Designing a minibinder against a Patescibacteria nucleotidyltransferase domain

This site posed a problem of mixed chemistry: exposed aromatic and aliphatic side chains lay among acidic and basic ones, so a binder had to cover greasy patches without stranding the charges beside them. The target was a nucleotidyltransferase domain-containing protein from the Patescibacteria group, and the binder was an 80-residue helical design. All structures and effects here came from comparing computed models, and none was measured.

Target sequence: MDKKTVITQDLSDLLSRYVARIREAGIPIEKVILFGSHARGTAKPESDIDLCVVSSQFGRDYHTSMVQLRILLSDIDRAVDVVPYTPEDLLDKYDPLAHEIRRYGIPVL

Starting binder: SEEEIQEYIEIFKASAEKLREMLEKGEFGKLFKLIDKSLHNLGVLAKEDEYRASEEYNKAASKYIKDLKELYEAGKKKMQ

The predicted pose of the binder on its target:
């Protein structure tokens, strides 16, 4: 816990607020996975928070799903970068980002 | 690590080959959606300092981006 990656109270509060907004929008959440510099333990104070939101609902249109997730960040006062994945997307061996998430991702929901 | 960077380089190559097959099969809708997703996700991945510092990664990523853009344009042309 106190080694590479720290889930601060601020991050936990942000996650709770964001998850609530996603659910209120009618999007079922199967997982939320922290990845990138925060998950690897290399984050700087200015680093974006990188989140993968996993929902079976996202499989129809990646761009529309991305817009939905970004709109729901409008009231969050931290730089968050978010990607919408289905469970199947996480298994895609032709997606370099899925590879990163599988290797370094930390489930936070 | 250098092994990790090689894993991404191989994924870039495999991804471009799979997308090229979609182009040849005329699966243009799938092709465009996957290219858009791939370009966005590559931008997210590129934020890692380790990858940004690697000349070998950057060369492979640049080639991958070029391949994706060429495949996108080829798909648009074939649809017309």
């Amino acid at each position: 816990m106190d080694k590479k990656t720290v889930i601060t109270q601020d991050l936990s509060d942000l996650l709770s607020r964001y998850v609530a907004r996603i659910r209120e929008a009618g999007i079922p959440i199967e997982k939320v996975i922290l990845f990138g510099s925060h998950a690897r333990g290399t984050a700087k104070p200015e680093s974006d928070i990188d989140l993968c939101v996993v929902s079976s609902q996202f499989g129809r249109d990646y761009h529309t799903s991305m817009v939905q997730l970004r709109i729901l960040l409008s009231d969050i006062d931290r730089a968050v970068d978010v990607v919408p994945y289905t469970p199947e997307d996480l298994l895609d061996k032709y997606d370099p980002l899925a590879h990163e998430i599988r290797r370094y991702g930390i489930p936070v929901l | 690590s250098e092994e990790e960077i090689q894993e991404y380089i191989e994924i870039f190559k495999a991804s471009a080959e799979k997308l090229r097959e979609m182009l040849e099969k005329g699966e243009f809708g799938k092709l465009f959606k996957l290219i858009d997703k791939s370009l966005h996700n590559l931008g997210v991945l590129a934020k890692e300092d380790e990858y940004r510092a690697s000349e070998e990664y950057n060369k492979a990523a640049s080639k991958y981006i070029k391949d994706l853009k060429e495949l996108y344009e080829a798909g648009k042309k074939k649809m017309q």

1. The first variant combined Y8→H and Y64→K. Y8, on helix 1, had packed against target P96, H99 and E100 and hydrogen-bonded to E100, while Y64 had no stable contact. The variant was predicted to be a badly compromised binder. H8 kept only P96, suggesting that the shorter ring could not span the patch, though K64 may also have disturbed the binder's fold.

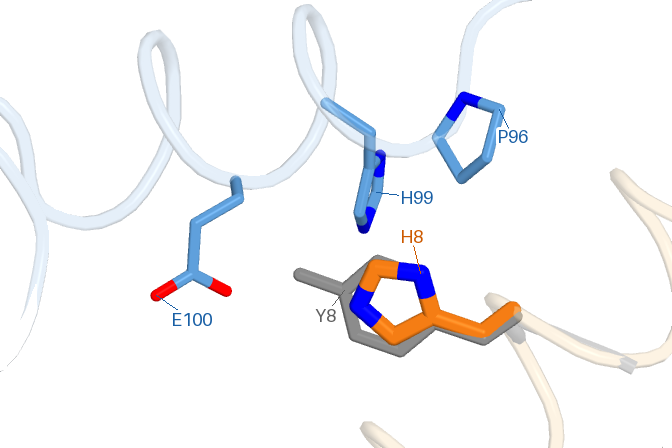
Y8→H beside target P96, H99 and E100, with the old side chain gray, the new one orange and target residues blue. In every panel, a dashed line is a polar contact in that particular model; only those that persist from model to model count as bonds in the text.

2. Next came E4→F, A14→M, K37→N and Y51→H. On the target, E4 had bound R40 and Y104, A14 had touched Y94, K37 had paired with D89, and Y51 had hydrogen-bonded to R40 and E100. Predicted binding went sharply downward. M14 still touched target Y94, but both salt bridges and the tyrosine's hydrogen bonds disappeared, a likely combined cause.

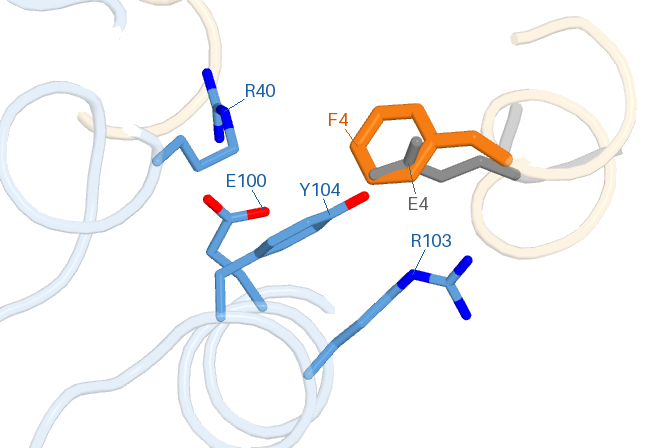
E4→F with target R40, E100, R103 and Y104.

3. E4→Y, E7→F, F12→R and E48→A were tried together. E4 and E48 had paired with target R40, E7 with target R103, and F12 had rested on target P96. The set probably impaired binding severely. Y4 and F7 still packed against the target, but R12 and A48 hardly reached it. Aromatic contact apparently could not compensate for losing three salt bridges.

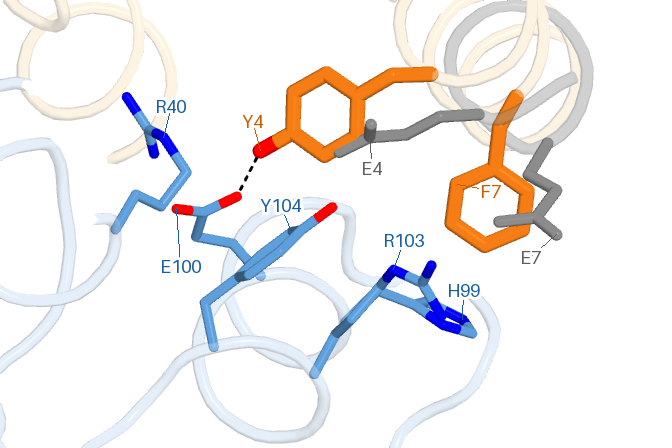
E4→Y and E7→F with target R40, H99, E100, R103 and Y104.

4. This variant carried S15→G, L45→I, K47→R and D49→R. On the target, S15 had touched Y94, L45 had covered P96, L97 and E100, K47 had paired with D48, D50 and D81, and D49 with K44. The binder was likely far looser than the best design so far. Every replaced position lost contact, and glycine may also have destabilized helix 1.

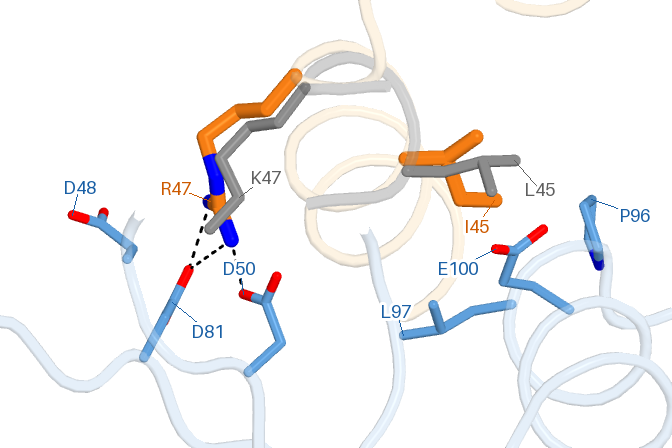
K47→R and L45→I with target D48, D50, D81, P96, L97 and E100.

5. V44→L and D49→E each added a carbon. V44, on helix 2, had packed against target F35 and L97, and D49, on helix 3, had paired with target K44. With both made, the modelled interaction was strengthened, and they were carried forward. L44 now lay against target D81, while E49 had no lasting partner. Leucine's reach or both residues' greater helix preference may have helped, but the contacts did not explain the gain.

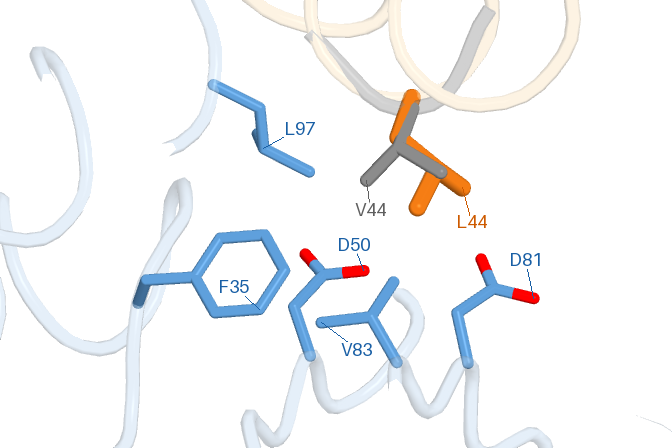
V44→L with target F35, D50, D81, V83 and L97.

6. Y8→S and E48→P replaced the tyrosine over target P96, H99 and E100 and a loop glutamate that had touched target G36 and the S37 backbone. Following these replacements, the binder was expected to bind more weakly. S8 lost steady contact and P48 only grazed target R40. As in variant 1, shrinking position 8 plausibly uncovered the patch beneath it.

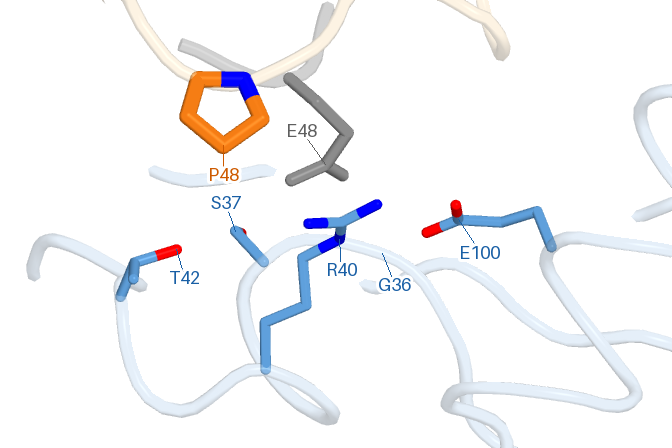
E48→P with target G36, S37, R40, T42 and E100.

7. K18→F, H40→V, L44→H and E48→Y changed residues that had touched target Y94, M66, D81 and G36, respectively. The variant behaved as a poorer binder in the prediction. All four still made contacts, including a hydrogen bond from H44 to target D81, but E4 lost its pairing with target R103. That loss, or the cost of burying a polar histidine, may have outweighed the new packing.

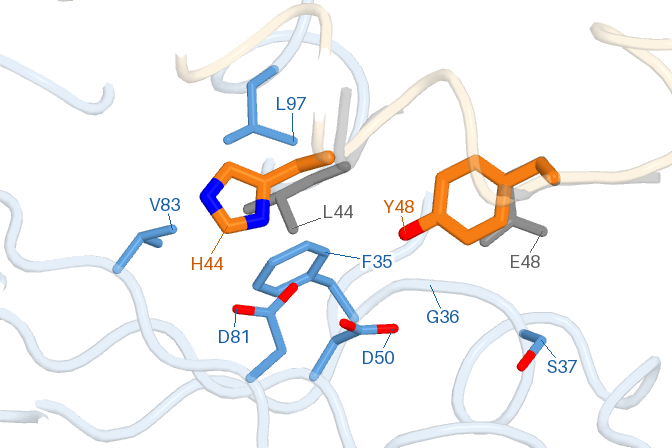
E48→Y and L44→H with target F35, G36, S37, D50, D81, V83 and L97.

8. E7→D, F12→L, K37→R and E50→D were all conservative. On the target, E7 had bound H99 and R103, F12 had touched P96, K37 had engaged Y62, Y85 and D89, and E50 had paired with R40. The direction of predicted binding was downward. L12 kept its contact and R37 added salt bridges to target D92 and D95, but both aspartates fell short of their arginines. Reach seemed to matter as well as charge.

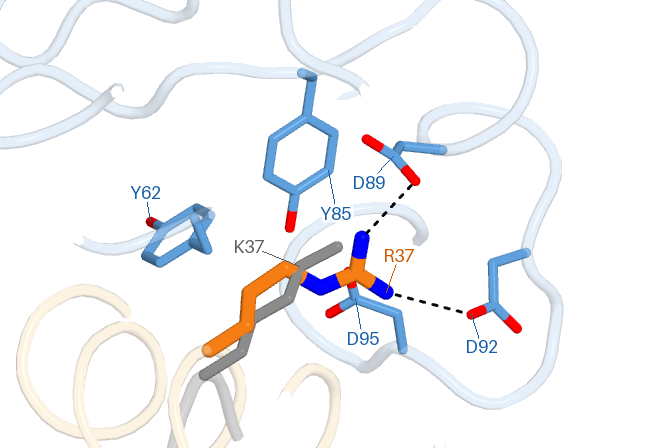
K37→R with target Y62, Y85, D89, D92 and D95.

9. The replacements were F12→Y, K18→W, N41→P and L45→V. On the target, F12 and L45 had packed on P96, K18 on Y94, and N41 had hydrogen-bonded to Y62 and Y85. Together they probably impaired binding. The new aromatics held their contacts, but V45 lost target P96 and P41 lost the hydrogen bonds. Proline, lacking a backbone NH, may also have strained helix 2.

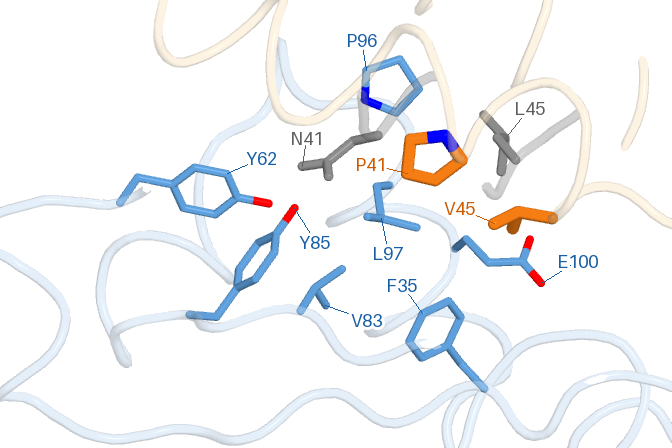
L45→V and N41→P with target F35, Y62, V83, Y85, P96, L97 and E100.

10. E4→K and E7→R came with A14→L and Y51→F. The glutamates had paired with target R40 and R103, A14 had touched target Y94, and Y51 had hydrogen-bonded to target R40 and E100. The binder was likely much looser. K4 found target E100, but both new positive charges sat near arginines, suggesting repulsion. F51, without the hydroxyl, had no stable contact, and L14 scarcely met its tyrosine.

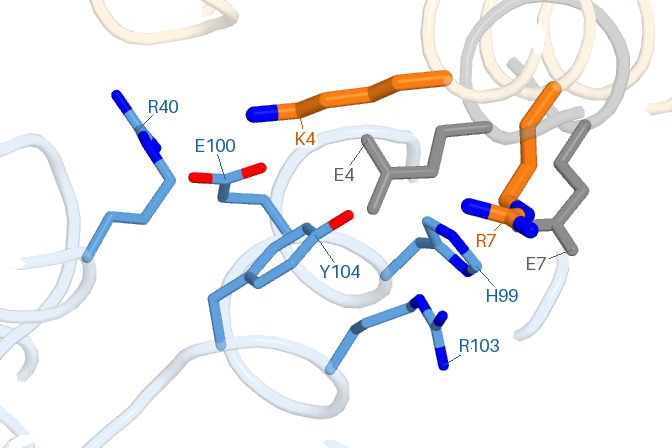
E4→K and E7→R with target R40, H99, E100, R103 and Y104.

11. H40→V was paired with E48→L. H40 had packed on target M66, and E48 had touched target G36 and S37 while lying near the acidic D50 and E100. The modelled interaction was essentially preserved, and the best design so far stayed. V40 packed on target Y62 and M66, and L48 on target G36 and R40. Both positions apparently tolerated aliphatic residues, which pointed to the other replacements in variant 7.

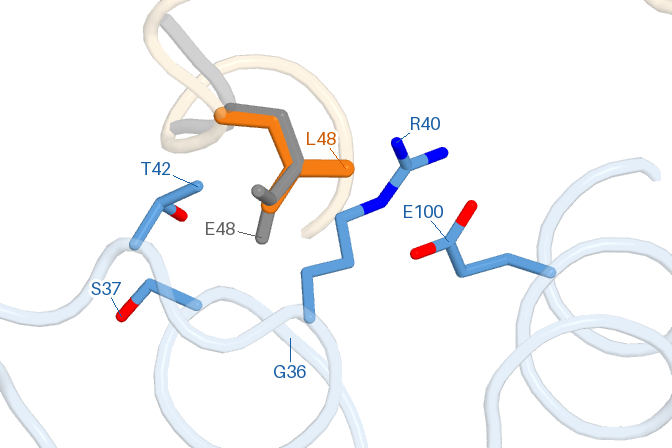
E48→L with target G36, S37, R40, T42 and E100.

12. This variant made E4→R, E7→S, A14→G and E48→D. On the target, the helix 1 glutamates had held R40, R103 and H99, A14 had touched Y94, and E48 had met G36 and S37. Afterwards, the binder was expected to bind far more weakly. D48 paired with target R40, but R4 put a like charge beside that arginine, and S7 and G14 barely reached the target. Losing the acidic pair again looked costly.

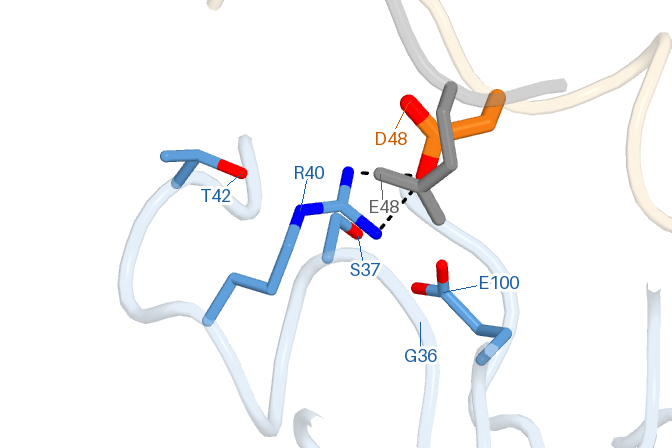
E48→D with target G36, S37, R40, T42 and E100.

13. D36→A, N41→A, E48→N and K63→Q were combined. D36 and K63 had no stable contacts, N41 had hydrogen-bonded to target Y62 and Y85, and E48 had sat near target D50 and E100. The variant was predicted to be an improved binder, and all four were carried forward. The binder shifted, with A41 against target P96 and L97 and N48 just brushing target R40. A small residue may have let helix 2 settle closer, and removing two acids may have eased repulsion, but no replacement was isolated.

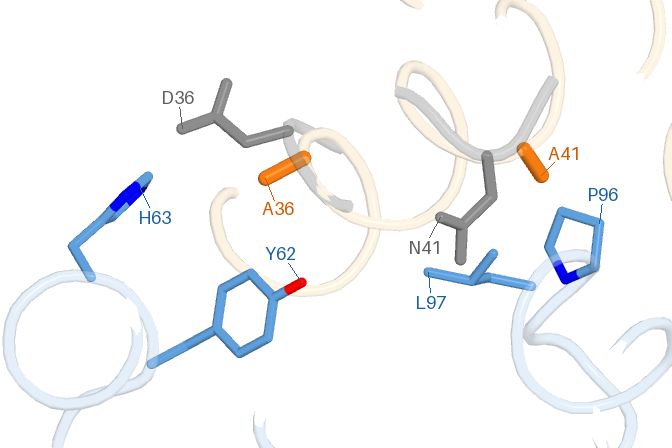
N41→A and D36→A with target Y62, H63, P96 and L97, the old binder laid onto the new pose.

14. Next were E3→A, Y8→E, L34→Y and L44→I. On the target, E3 had grazed R103, Y8 had engaged P96, H99 and E100, L34 had covered Y94 and D95, and L44 had packed on F35, G36 and E100. Predicted binding moved downward. I44 stayed well packed and Y34 traded its packing for a hydrogen bond to target D92. E8 put an acid beside target E100, a likely penalty.

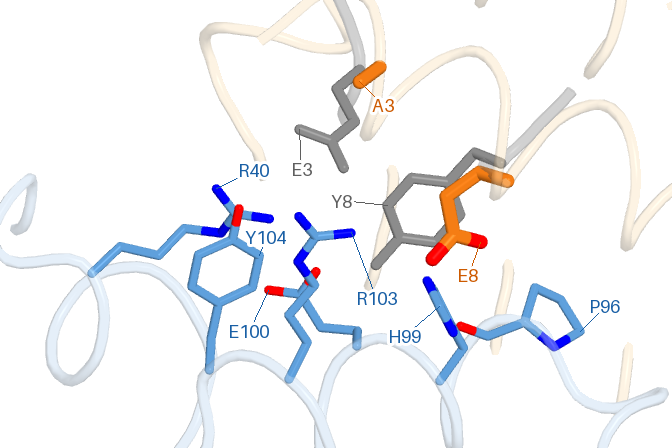
Y8→E and E3→A with target R40, P96, H99, E100, R103 and Y104.

15. This variant carried I11→V, L34→M, H40→N and L45→Q. On the target, I11 had covered P96 and H99, L34 had touched Y94 and D95, H40 had hydrogen-bonded to D81, and L45 had brushed R40 and E100. These probably weakened binding. V11 and M34 kept their partners and Q45 gained hydrogen bonds, but N40 lost its bond to target D81. E4 also lost target R40, so the cost may have been partly indirect.

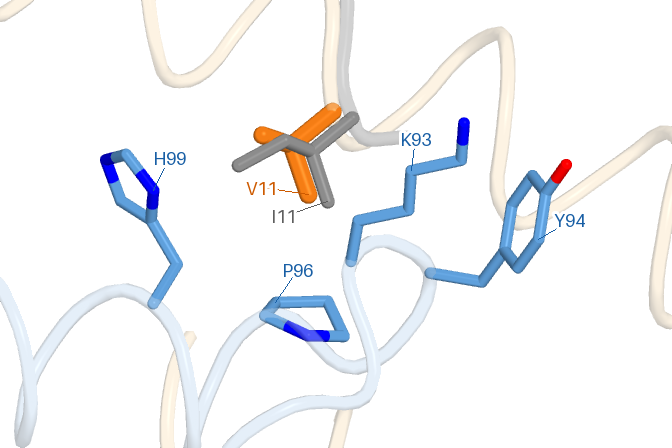
I11→V with target K93, Y94, P96 and H99.

16. Y8→N and Y51→T came with K37→Y and L45→R. The tyrosines had hydrogen-bonded to target E100 and R40, respectively, L45 had grazed both, and K37 had paired with target D89 and D95. The result was likely a looser binder. Y37 packed widely but gave up both salt bridges, R45 paired with target E100 while crowding R40 with like charge, and N8 and T51 fell short. The extra packing apparently could not offset those losses.

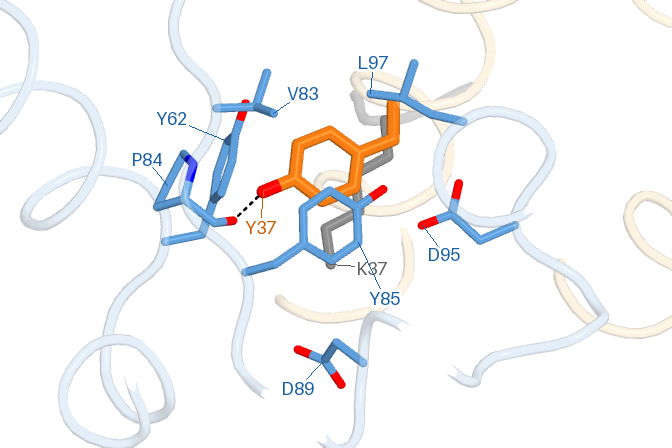
K37→Y with target Y62, V83, P84, Y85, D89, D95 and L97.

17. Y8→E, H40→N, Y51→D and Y64→V replaced residues that had hydrogen-bonded to target E100, D81 and R40 and grazed target P96, respectively. Once they were made, the modelled interaction was heavily undermined. All three hydrogen bonds went, and D51 and V64 had no stable contact. E8 paired with target R40 but sat near E100, and it may have displaced E4 from that arginine.

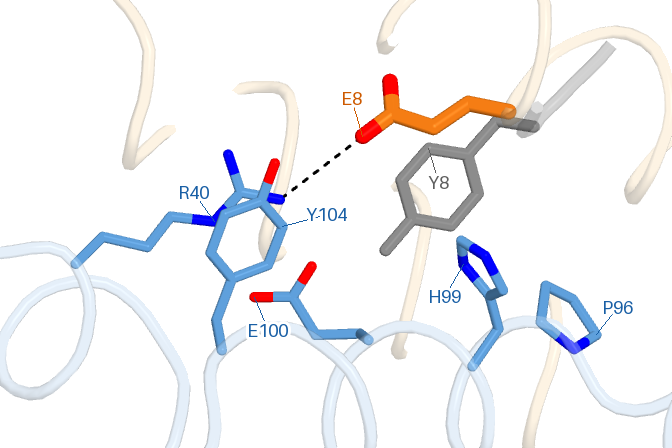
Y8→E with target R40, P96, H99, E100 and Y104.

18. Y8→H, L34→H, Y51→E and Y64→M changed residues that had contacted target P96, Y94, R40 and P96, respectively. The binder was then expected to bind much more weakly. H34 hydrogen-bonded to target D92 and kept Y94, but H8 barely reached the target, and E51 and M64 made no steady contact. Losing both interface tyrosines was the likeliest cause.

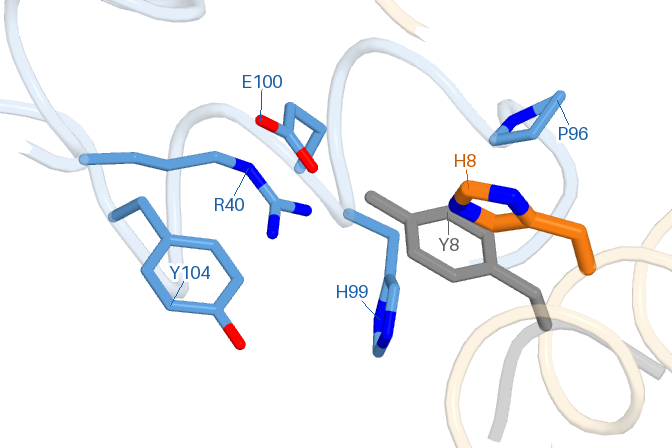
Y8→H with target R40, P96, H99, E100 and Y104.

The best design overall was variant 13, which carried D36→A, N41→A, V44→L, E48→N, D49→E and K63→Q. It had a confidently modelled interface and was predicted to bind better than the start.

Final binder: SEEEIQEYIEIFKASAEKLREMLEKGEFGKLFKLIAKSLHALGLLAKNEEYRASEEYNKAASQYIKDLKELYEAGKKKMQ

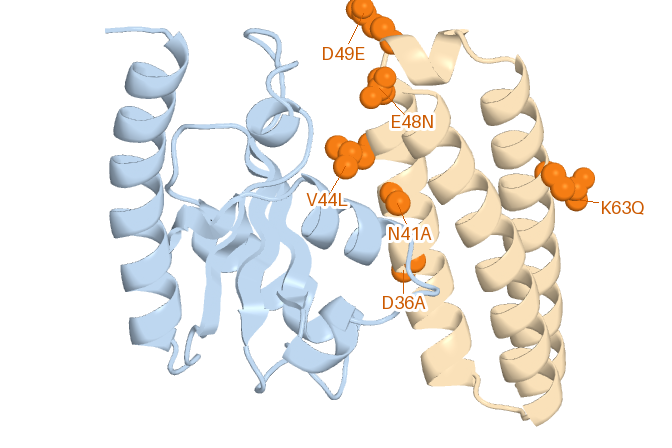
The final complex, with the target pale blue, the binder pale orange and side chains that differ from the start as orange spheres.

Since replacements always came in groups, the preferences of this target were inferred from recurring patterns. On helix 1, the predictions favored glutamates at 4 and 7, long enough to reach target R40 and R103, and tyrosine at 8 to cover P96 and H99 while hydrogen-bonding to E100. Helix 2 did best with lysine at 37 between target D89 and D95, alanine at 41 over P96 and L97, and leucine at 44 near F35. On helix 3, they favored tyrosine at 51, with its hydroxyl on target R40. Position 48 accepted neutral leucine or asparagine. The predictions argued against positive charges facing the target's arginines, acids beside its E100, smaller residues at 8 or 51, and glycine or proline within the contacting helices.